The target was a T9SS type A sorting domain-containing protein from the FCB group.

Target sequence: MESYAGLTENDLSKITTVPNPFVVSSRFEVGAYGLEKTIQFHFLPPKCTIRIFNISGDLIQTIEHTNETSIDTWNLQSYNGQEVAFGVYFYHVDAQGIGEHIGKMAIIK

Starting antibody Fv, numbered sequentially along each chain: VH: EVKLVESGGGLVQPGGSLSLSCAASGFKFKLLSMTWVRQPPGKALEWLALIVPIENELTTEYSASVKGRFTISRDNSQSILYLQMNALRAEDSATYYCTRLPFSFDAKDYWGQGTTLTVSS VL: DIQMTQSPASLSVSVGETVTITCRATKNYEPFLAWYQQKQGRSPQLLVYAASKLADGVPSRFSGSGSGTQFSLRINSLQSEDFGNYYCQHHNLFTATFGGGTKLEIK

Here is the predicted structure of the unmutated complex.
């Protein structure tokens, strides 16, 4: 009986973010010559939707992951292109036919 | 088969307390956000409380109408959702449902049959 | 708390007609908007999730649409089994607020 959606061989609980916390420094703002201001999601299912929320539950950004890899990135910008504030953020991974995962990450100075 | 069964409703005097439970089966209960919803007779559905698994922790949130009086909790080993209700008032009289939030991973959403609470003197 | 305004509160229509029910939110909740049908004496049933996707087993005469703060449920060619109450719901990680409901009666 296969009545429960999301029962698969994939284990969404392995999904994680790197770095966490993300530490903002002047070196990360060098651009093309230095480190990128990004957070990586690892162990993603081949297709999923990643949604990022602030602590108030406001939607900050949506990432449609469709490239069939296990990694995608967030450039620390809102859907309006504004850099996000320091703080705690939550992310929701929604993988149709597989399941979901909710994690947290921090952006600090 | 996904199944949600609420129990624990009954008749309570104003100011009293009651604990509701919801037995879940047929899905990976511990992975899902769960919620309590109520419906007074002849009235609209009202969301009450939400419990969200975030990594290894559970986060709870409440509607303003019940915050401070109601407590949502869960036992993942037994797949049971709870609602502890204190300081009950006449306006808390309703049918109480447990359910899960309808995200895209499952195109179905399941509701229990509900359990009825009546608060009267 | 976040507010959902659902209209109309009630509607009396004939079989075969097309109806539209609307839901307005105080914040942008796309795509976390769902629609439910509830027949008298029954638990609610999911019709639409993510604003526009039909739940399994829901007839194609139902459709959801909308973005930002305004959303609609459309029922084409109304059937006698479609009468009952309809609710919109927004949700995110921390809230799950319902609209006030629409009672759909067969004329």
């Amino acid at each position: 009986m296969e009545s429960y959606a999301g029962l698969t061989e994939n284990d969404l609980s392995k999904i994680t973010t790197v770095p966490n916390p993300f530490v903002v420094s002047s070196r990360f703002e060098v651009g093309a010559y230095g480190l990128e201001k990004t957070i990586q999601f690892h162990f993603l299912p081949p297709k999923c939707t990643i949604r990022i929320f602030n602590i108030s539950g406001d939607l900050i950004q949506t990432i449609e992951h469709t490239n069939e890899t296990s990694i995608d990135t967030w450039n620390l910008q809102s859907y309006n292109g504004q850099e996000v504030a320091f703080g705690v953020y939550f992310y929701h991974v929604d993988a149709q036919g597989i399941g979901e995962h909710i994690g947290k990450m921090a952006i600090i100075k | 088969e996904v199944k949600l069964v609420e129990s624990g409703g009954g008749l309570v005097q104003p100011g009293g307390s009651l604990s509701l439970s919801c037995a879940a089966s047929g899905f990976k209960f511990k992975l899902l956000s769960m919620t309590w919803v109520r419906q007074p007779p002849g009235k609209a559905l009202e969301w009450l409380a939400l419990i969200v698994p975030i990594e290894n922790e559970l986060t709870t949130e409440y509607s303003a109408s019940v915050k401070g009086r109601f407590t949502i909790s869960r036992d993942n080993s037994q797949s049971i959702l709870y609602l502890q209700m204190n300081a009950l008032r006449a306006e808390d009289s309703a049918t109480y449902y447990c359910t899960r939030l309808p995200f895209s991973f499952d195109a179905k959403d399941y509701w229990g049959q509900g359990t009825t609470l009546t608060v009267s003197s | 708390d976040i507010q959902m305004t659902q209209s109309p509160a009630s509607l009396s229509v004939s079989v075969g007609e097309t109806v539209t029910i609307t839901c307005r939110a105080t914040k942008n909740y796309e795509p976390f908007l769902a629609w439910y049908q509830q027949k008298q004496g029954r638990s609610p049933q999911l019709l639409v999730y993510a604003a526009s996707k039909l739940a399994d087993g829901v007839p194609s005469r139902f459709s959801g649409s909308g973005s930002g703060t305004q959303f609609s449920l459309r029922i084409n060619s109304l059937q006698s089994e479609d009468f009952g109450n309809y609710y919109c719901q927004h949700h995110n990680l921390f809230t799950a607020t319902f609209g006030g409901g629409t009672k759909l009666e067969i004329k």

All structures and binding outcomes described here were predicted computationally, and none was measured in an assay.

## Design 1: VH 103 and VL 30

VH Phe103 to Thr was combined with VL Glu30 to Gln. The phenylalanine had rested against target His92 and Glu100, while the glutamate had grazed target Leu59. The binder bearing both edits was predicted to perform like the starting Fv, which remained the reference, the best design so far.

VH Thr103 only brushed the same partners, VL Gln30 stayed marginal, and VH Ser104 and Phe105 each lost a backbone hydrogen bond to the target. These interactions apparently contributed little in this pose.

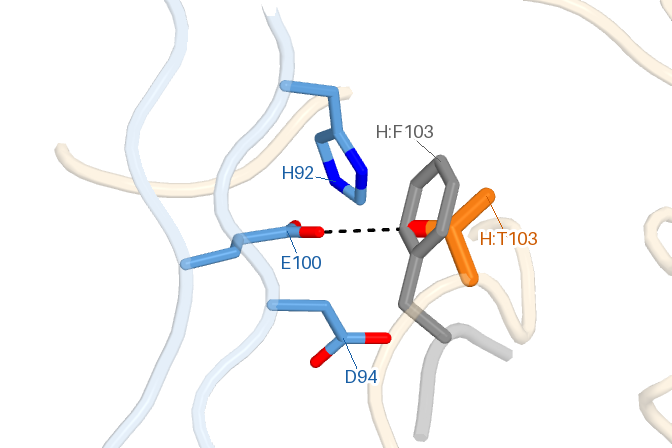
VH Phe103 to Thr near target His92, Asp94 and Glu100, with the old side chain gray, the new one orange and target residues blue. Throughout, dashed lines are the polar contacts of just the one model drawn; the text follows the consensus of the predictions, so the two can differ.

## Design 2: VL 49

The edit was VL Tyr49 to Trp, at a framework position that had lightly touched target Gln96. Predicted affinity did not depart from the reference, which was kept. The tryptophan made no lasting target contact, suggesting that this position was too peripheral for a larger ring to help.

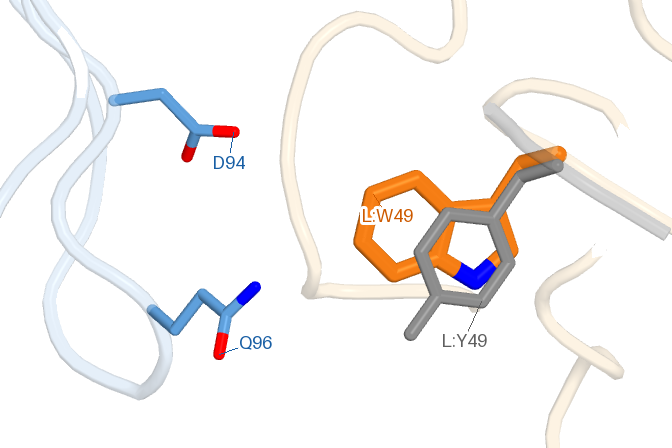
VL Tyr49 to Trp near target Asp94 and Gln96.

## Design 3: VH 27 and VL 94

VH Phe27 to Trp was paired with VL Phe94 to Asn. The former had no stable target contact, whereas the latter had lain against target Gly57 and Phe90. The modeled complex suggested much looser binding than for the reference, and both edits were dropped.

The binder could not be placed reliably. A small polar amide may have been a poor partner for target Phe90, but the bulkier VH tryptophan could also have disturbed its loop.

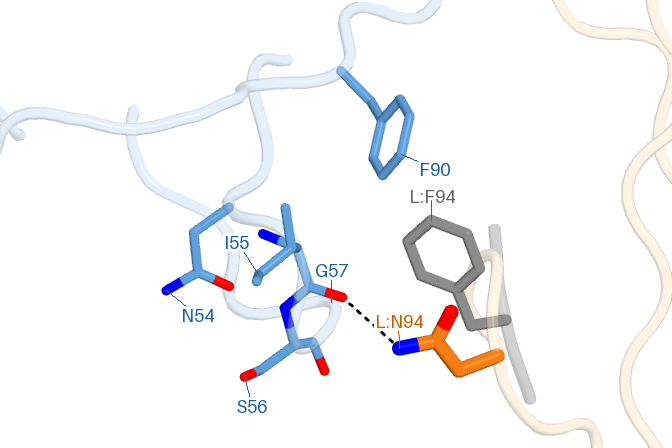
VL Phe94 to Asn near target Ile55, Ser56, Gly57 and Phe90.

## Design 4: VH 33

The edit was VH Ser33 to Tyr, in CDR-H1, where the serine had skimmed target Glu100 and Ile102. This variant showed greatly reduced predicted binding relative to the reference and was discarded. No dependable pose emerged. A plausible explanation was that a position so close to the target strand had room for serine but not for a phenol ring.

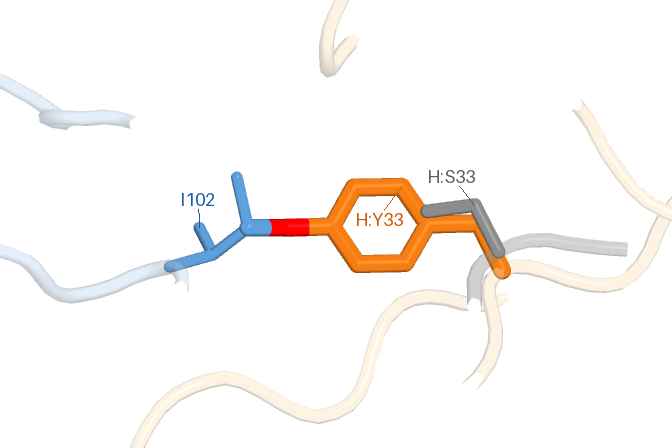
VH Ser33 to Tyr beside target Ile102.

## Design 5: VH 54 and VH 104

VH Ile54 to Lys accompanied VH Ser104 to Glu. The isoleucine had covered target Phe90, Ile102 and Gly103, and the serine had hydrogen-bonded to target Asp94. With these edits, the binder was predicted to hold the target less firmly than the reference, which stayed in place.

The pose shifted, leaving VH Lys54 with only a glancing contact at target Ser13 and detaching VH Glu55 from target residues 102 to 104. VH Glu104 formed a salt bridge with target Arg51 but approached the like-charged target Glu64. Either lost hydrophobic contact or charge repulsion could have been responsible.

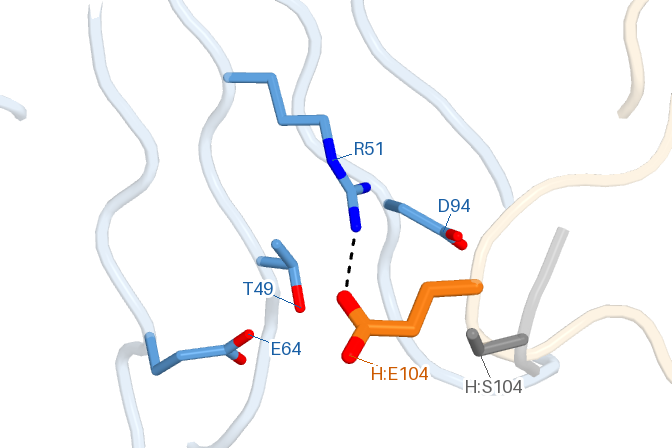
VH Ser104 to Glu near target Arg51, Glu64 and Asp94, with the old binder laid onto the new pose.

## Design 6: VH 29

The edit was VH Phe29 to Lys, replacing a CDR-H1 residue that had no persistent target contact. Here the edit raised predicted binding, and the design became the reference.

The pose shifted, and the lysine lay against target Ile98. The VH Lys30 backbone bonded to target Glu9, VH Leu32 reached target Ile102, and VL Tyr29 bonded to target Asp58. Meanwhile, CDR-H3 gave up hydrogen bonds from VH Ser104 to target Asp94 and from VH Phe105 to target Gly97. The gain probably reflected this broader reseating more than the added charge.

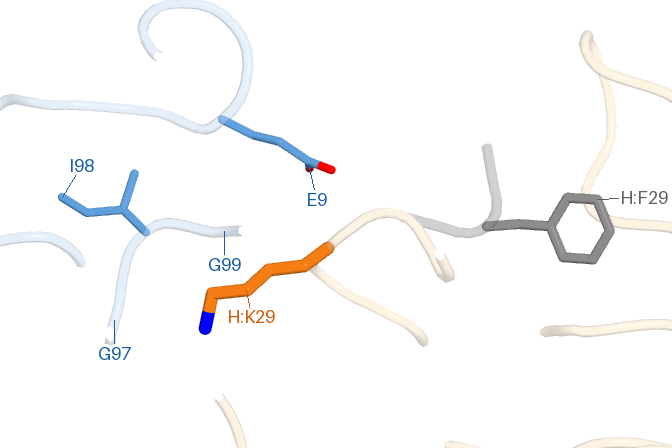
VH Phe29 to Lys near target Glu9, Gly97, Ile98 and Gly99, with the old binder laid onto the new pose.

## Design 7: VH 54 and VH 55

VH Ile54 to Arg was combined with VH Glu55 to Phe in CDR-H2. The isoleucine had contacted target Phe90, Ile102 and Gly103. The glutamate had run alongside target Gly103 and Lys104, hydrogen-bonding to the backbone of target Ile102 and Lys104. The binder bearing this pair fell far short of the reference in predicted binding and was set aside.

Its placement was uncertain. As in design 5, a positive charge faced a hydrophobic patch, a likely liability, but the simultaneous loss of the glutamate prevented attribution to either edit.

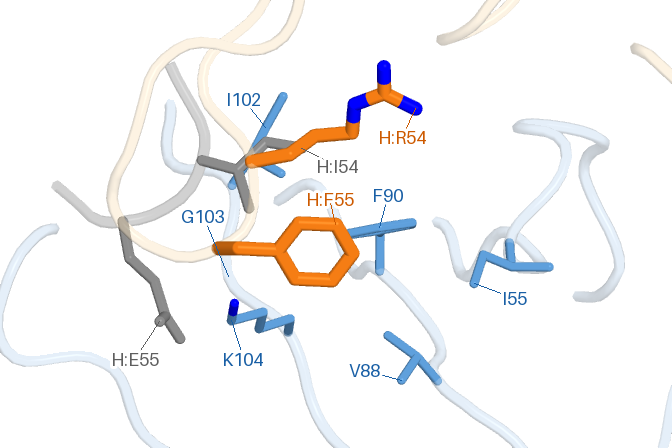
VH Ile54 to Arg and VH Glu55 to Phe near target Phe90, Ile102, Gly103 and Lys104, with the variant laid onto the earlier pose.

## Design 8: VL 31

The edit was VL Pro31 to Tyr, in CDR-L1, where the proline had just reached target Leu59. Predicted affinity stayed level with the reference, and the edit was not kept. The tyrosine made fuller contact with that leucine, but VL Tyr29 lost its hold on target Asp58, so the two changes may have canceled.

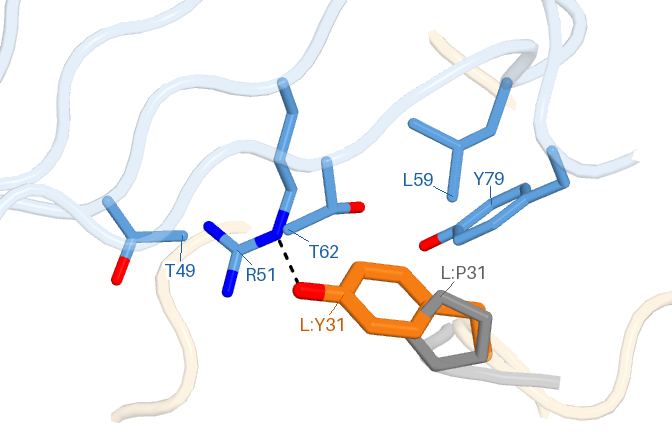
VL Pro31 to Tyr near target Arg51, Leu59, Thr62 and Tyr79.

## Design 9: VH 103

The edit was VH Phe103 to Asn, removing a CDR-H3 ring that had leaned on target His92. The modeled complex suggested looser binding than for the reference, so phenylalanine was retained.

The asparagine instead contacted target Asp94 and hydrogen-bonded to target Glu100, while VH Phe105 and VL Tyr29 lost hydrogen bonds to the target. The new polar contacts may not have repaid leaving His92. However, threonine had been tolerated in the earlier pose, so a ring was not always necessary.

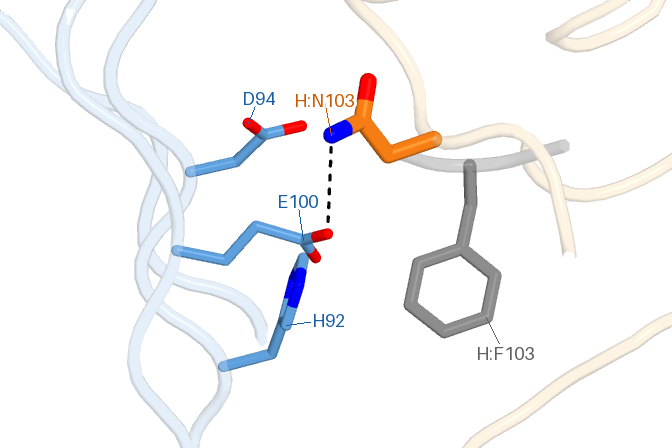
VH Phe103 to Asn near target His92, Asp94 and Glu100.

## Design 10: VL 27

The edit was VL Lys27 to Asn, at a residue that had formed a salt bridge with target Asp58. The variant showed essentially unchanged predicted binding, and the reference stood. The asparagine made no sustained target contact. The bridge thus seemed dispensable, as is common for ion pairs that compete with water.

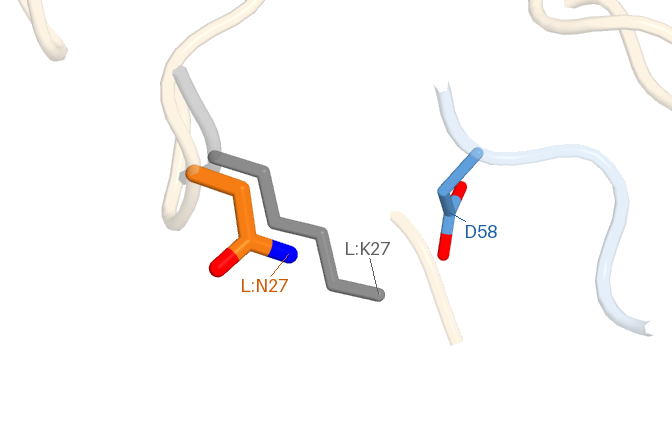
VL Lys27 to Asn near target Asp58.

## Design 11: VL 94

The edit was VL Phe94 to Trp, in CDR-L3, where the ring had met target Ser56, Gly57 and Phe90. With tryptophan, the binder was predicted to hold the target about as firmly as the reference, which was retained.

The indole kept the Ser56 and Phe90 contacts and hydrogen-bonded to the target Ile55 backbone, while VH Glu55 and VL Asn92 each lost a hydrogen bond. Either aromatic appeared to suit this site.

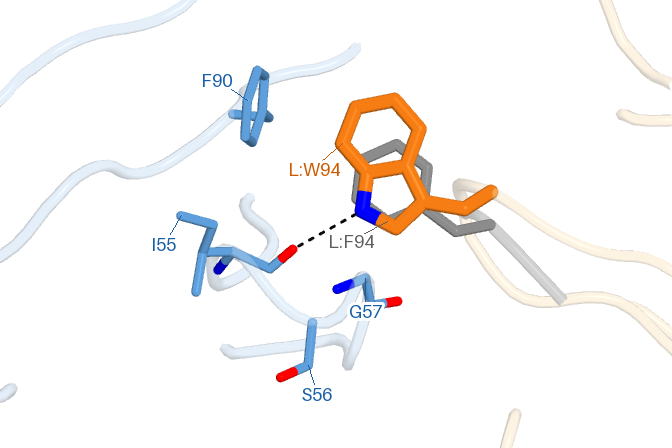
VL Phe94 to Trp near target Ile55, Ser56, Gly57 and Phe90.

## Design 12: VL 93

The edit was VL Leu93 to Tyr. The leucine had nestled against target Phe53, Gly57 and Phe90, with a main-chain hydrogen bond to Gly57. Here the edit sharply lowered predicted binding relative to the reference and was not carried forward.

The tyrosine kept target Phe53, reached target Ile102 and hydrogen-bonded to target His92, but left Gly57 and Phe90. The longer, rigid side chain probably could not sit where leucine had, and its new bond did not compensate.

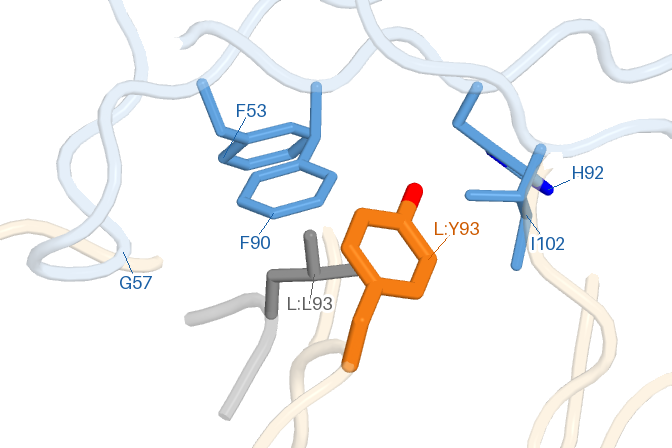
VL Leu93 to Tyr among target Phe53, Gly57, Phe90, His92 and Ile102.

## Design 13: VL 30 and VL 31

VL Glu30 to His was paired with VL Pro31 to Glu. The glutamate had lacked regular target contact, and the proline had grazed target Leu59. The binder bearing both edits outperformed the reference in predicted binding and replaced it.

VL His30 settled against target Leu59 and Tyr79, and VL Glu31 formed a salt bridge with target Arg51, although VL Tyr29 left target Asp58. Moving the acid along the loop and adding a ring plausibly matched this mixed basic and hydrophobic surface, but neither edit was tested alone.

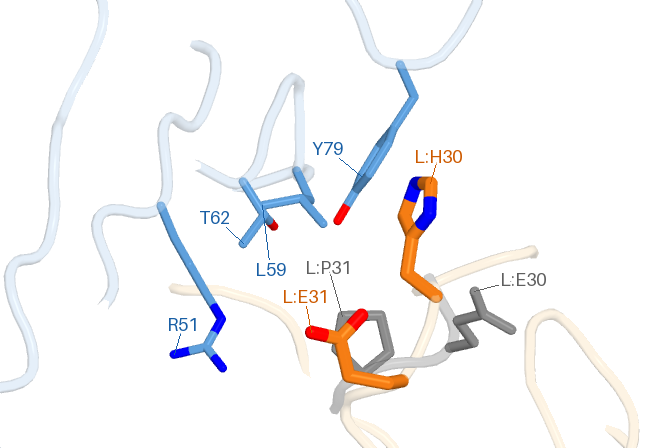
VL Glu30 to His and VL Pro31 to Glu near target Arg51, Leu59, Thr62 and Tyr79.

## Design 14: VL 32

The edit was VL Phe32 to Leu, at a CDR-L1 position in contact with target Arg51, Phe53 and Leu59. Predicted affinity improved over the reference, and this design took its place.

The leucine kept the same partners, while neighboring VL Glu31 gained hydrogen bonds to target Thr62 and Tyr79. The smaller hydrophobic side chain may have let the loop fit more closely.

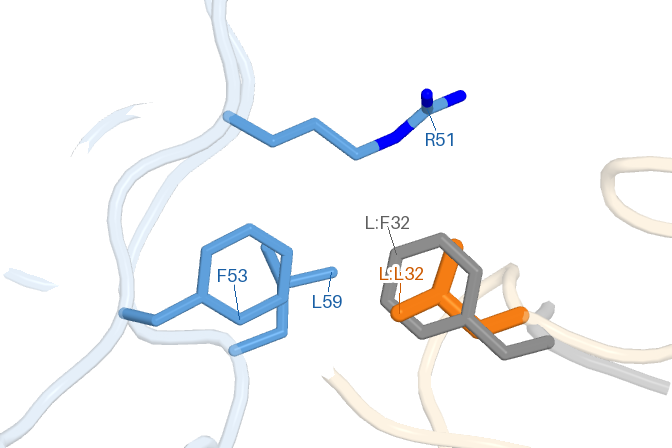
VL Phe32 to Leu against target Arg51, Phe53 and Leu59.

## Design 15: VH 31 and VH 103

VH Leu31 to Tyr accompanied VH Phe103 to Tyr. The leucine had made no consistent target contact, and the phenylalanine had touched target Phe53 and His92. The modeled complex suggested no real change in binding from the reference, and neither edit was adopted.

VH Tyr31 brushed target Glu9, and VH Tyr103 contacted target His92 and Asp94. VH Ser33 gained hydrogen bonds to target Glu100, but VH Lys29 and Leu32 lost contacts, an apparently even exchange.

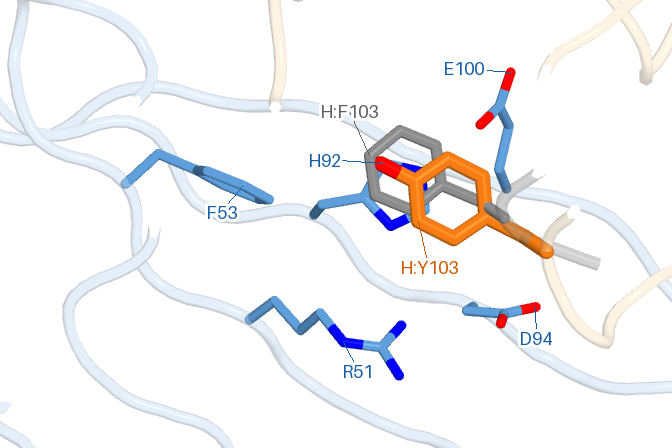
VH Phe103 to Tyr near target Phe53, His92, Asp94 and Glu100.

## Design 16: VH 103

VH Phe103 to Tyr was made alone, again replacing the ring that met target Phe53 and His92. This variant showed predicted binding similar to that of the reference, which was kept. The tyrosine retained only the His92 contact, and its hydroxyl seemed to add nothing. By comparison, VH Leu31 to Tyr had probably been neutral in design 15.

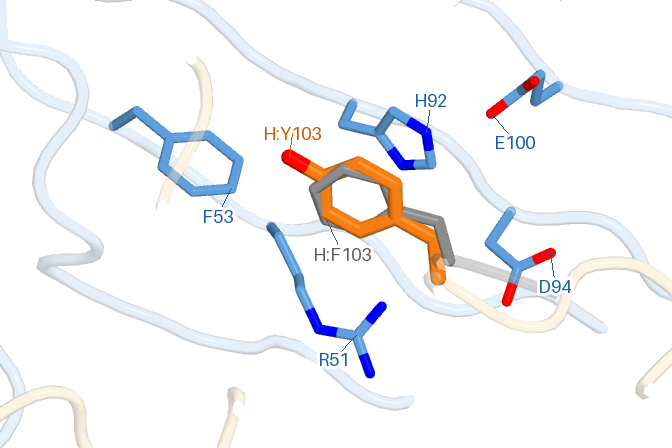
VH Phe103 to Tyr alone, near target Arg51, Phe53 and His92.

## Design 17: VH 29

The edit was VH Lys29 to Tyr. The lysine had lain against target Ile98 and hydrogen-bonded to its backbone. With tyrosine, the binder was predicted to hold the target just as firmly as the reference, and lysine was retained.

The tyrosine spread across target Gly97, Ile98 and Gly99 and bonded to the Gly97 backbone. A long side chain with a hydrogen-bond donor therefore seemed sufficient, without a positive charge.

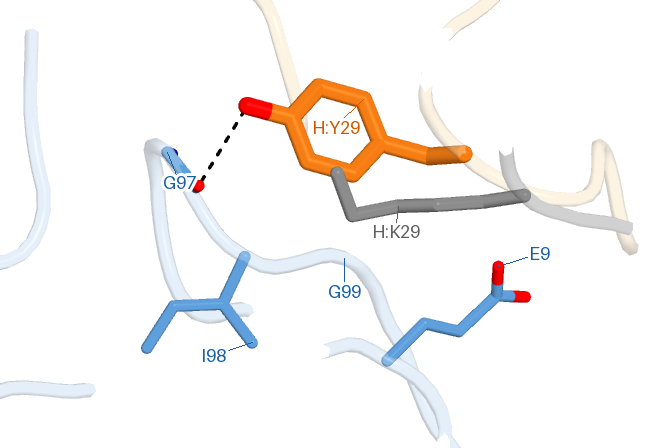
VH Lys29 to Tyr near target Gly97, Ile98 and Gly99.

## Final design and target preferences

Design 14 was the best overall, carrying VH Phe29 to Lys and VL Glu30 to His, Pro31 to Glu and Phe32 to Leu. Its interface was modeled with confidence, and its predicted binding far exceeded that of the starting Fv.

Final sequence: VH: EVKLVESGGGLVQPGGSLSLSCAASGFKKKLLSMTWVRQPPGKALEWLALIVPIENELTTEYSASVKGRFTISRDNSQSILYLQMNALRAEDSATYYCTRLPFSFDAKDYWGQGTTLTVSS VL: DIQMTQSPASLSVSVGETVTITCRATKNYHELLAWYQQKQGRSPQLLVYAASKLADGVPSRFSGSGSGTQFSLRINSLQSEDFGNYYCQHHNLFTATFGGGTKLEIK

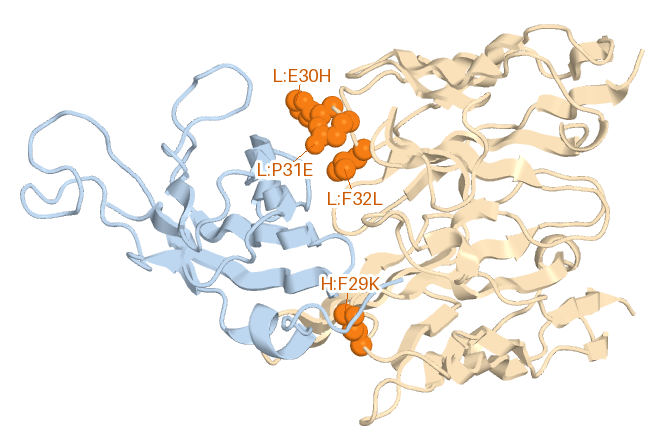
The final complex, with the target pale blue, the binder pale orange and side chains differing from the start as orange spheres.

The predictions favored nonpolar cover for target Phe53, Phe90 and Ile102, supplied by leucine at VL 93, an aromatic at VL 94, isoleucine at VH 54 and leucine at VH 32. Beside target His92, phenylalanine or tyrosine served at VH 103. Around target Arg51, Leu59, Thr62 and Tyr79, they favored histidine and glutamate together at VL 30 and 31, followed by leucine at VL 32. At the edges, lysine or tyrosine at VH 29 engaged the target loop around Ile98, and VH Glu55 bonded to the target Lys104 backbone.

The predictions disfavored tyrosine at VH 33 or VL 93 and asparagine at VH 103. Paired edits also cautioned, less conclusively, against a positive charge at VH 54 or a small polar residue at VL 94. Overall, they favored well-fitted hydrophobic side chains at the center, bordered by complementary polar groups, over extra bulk or hydrogen bonds gained at the expense of that fit.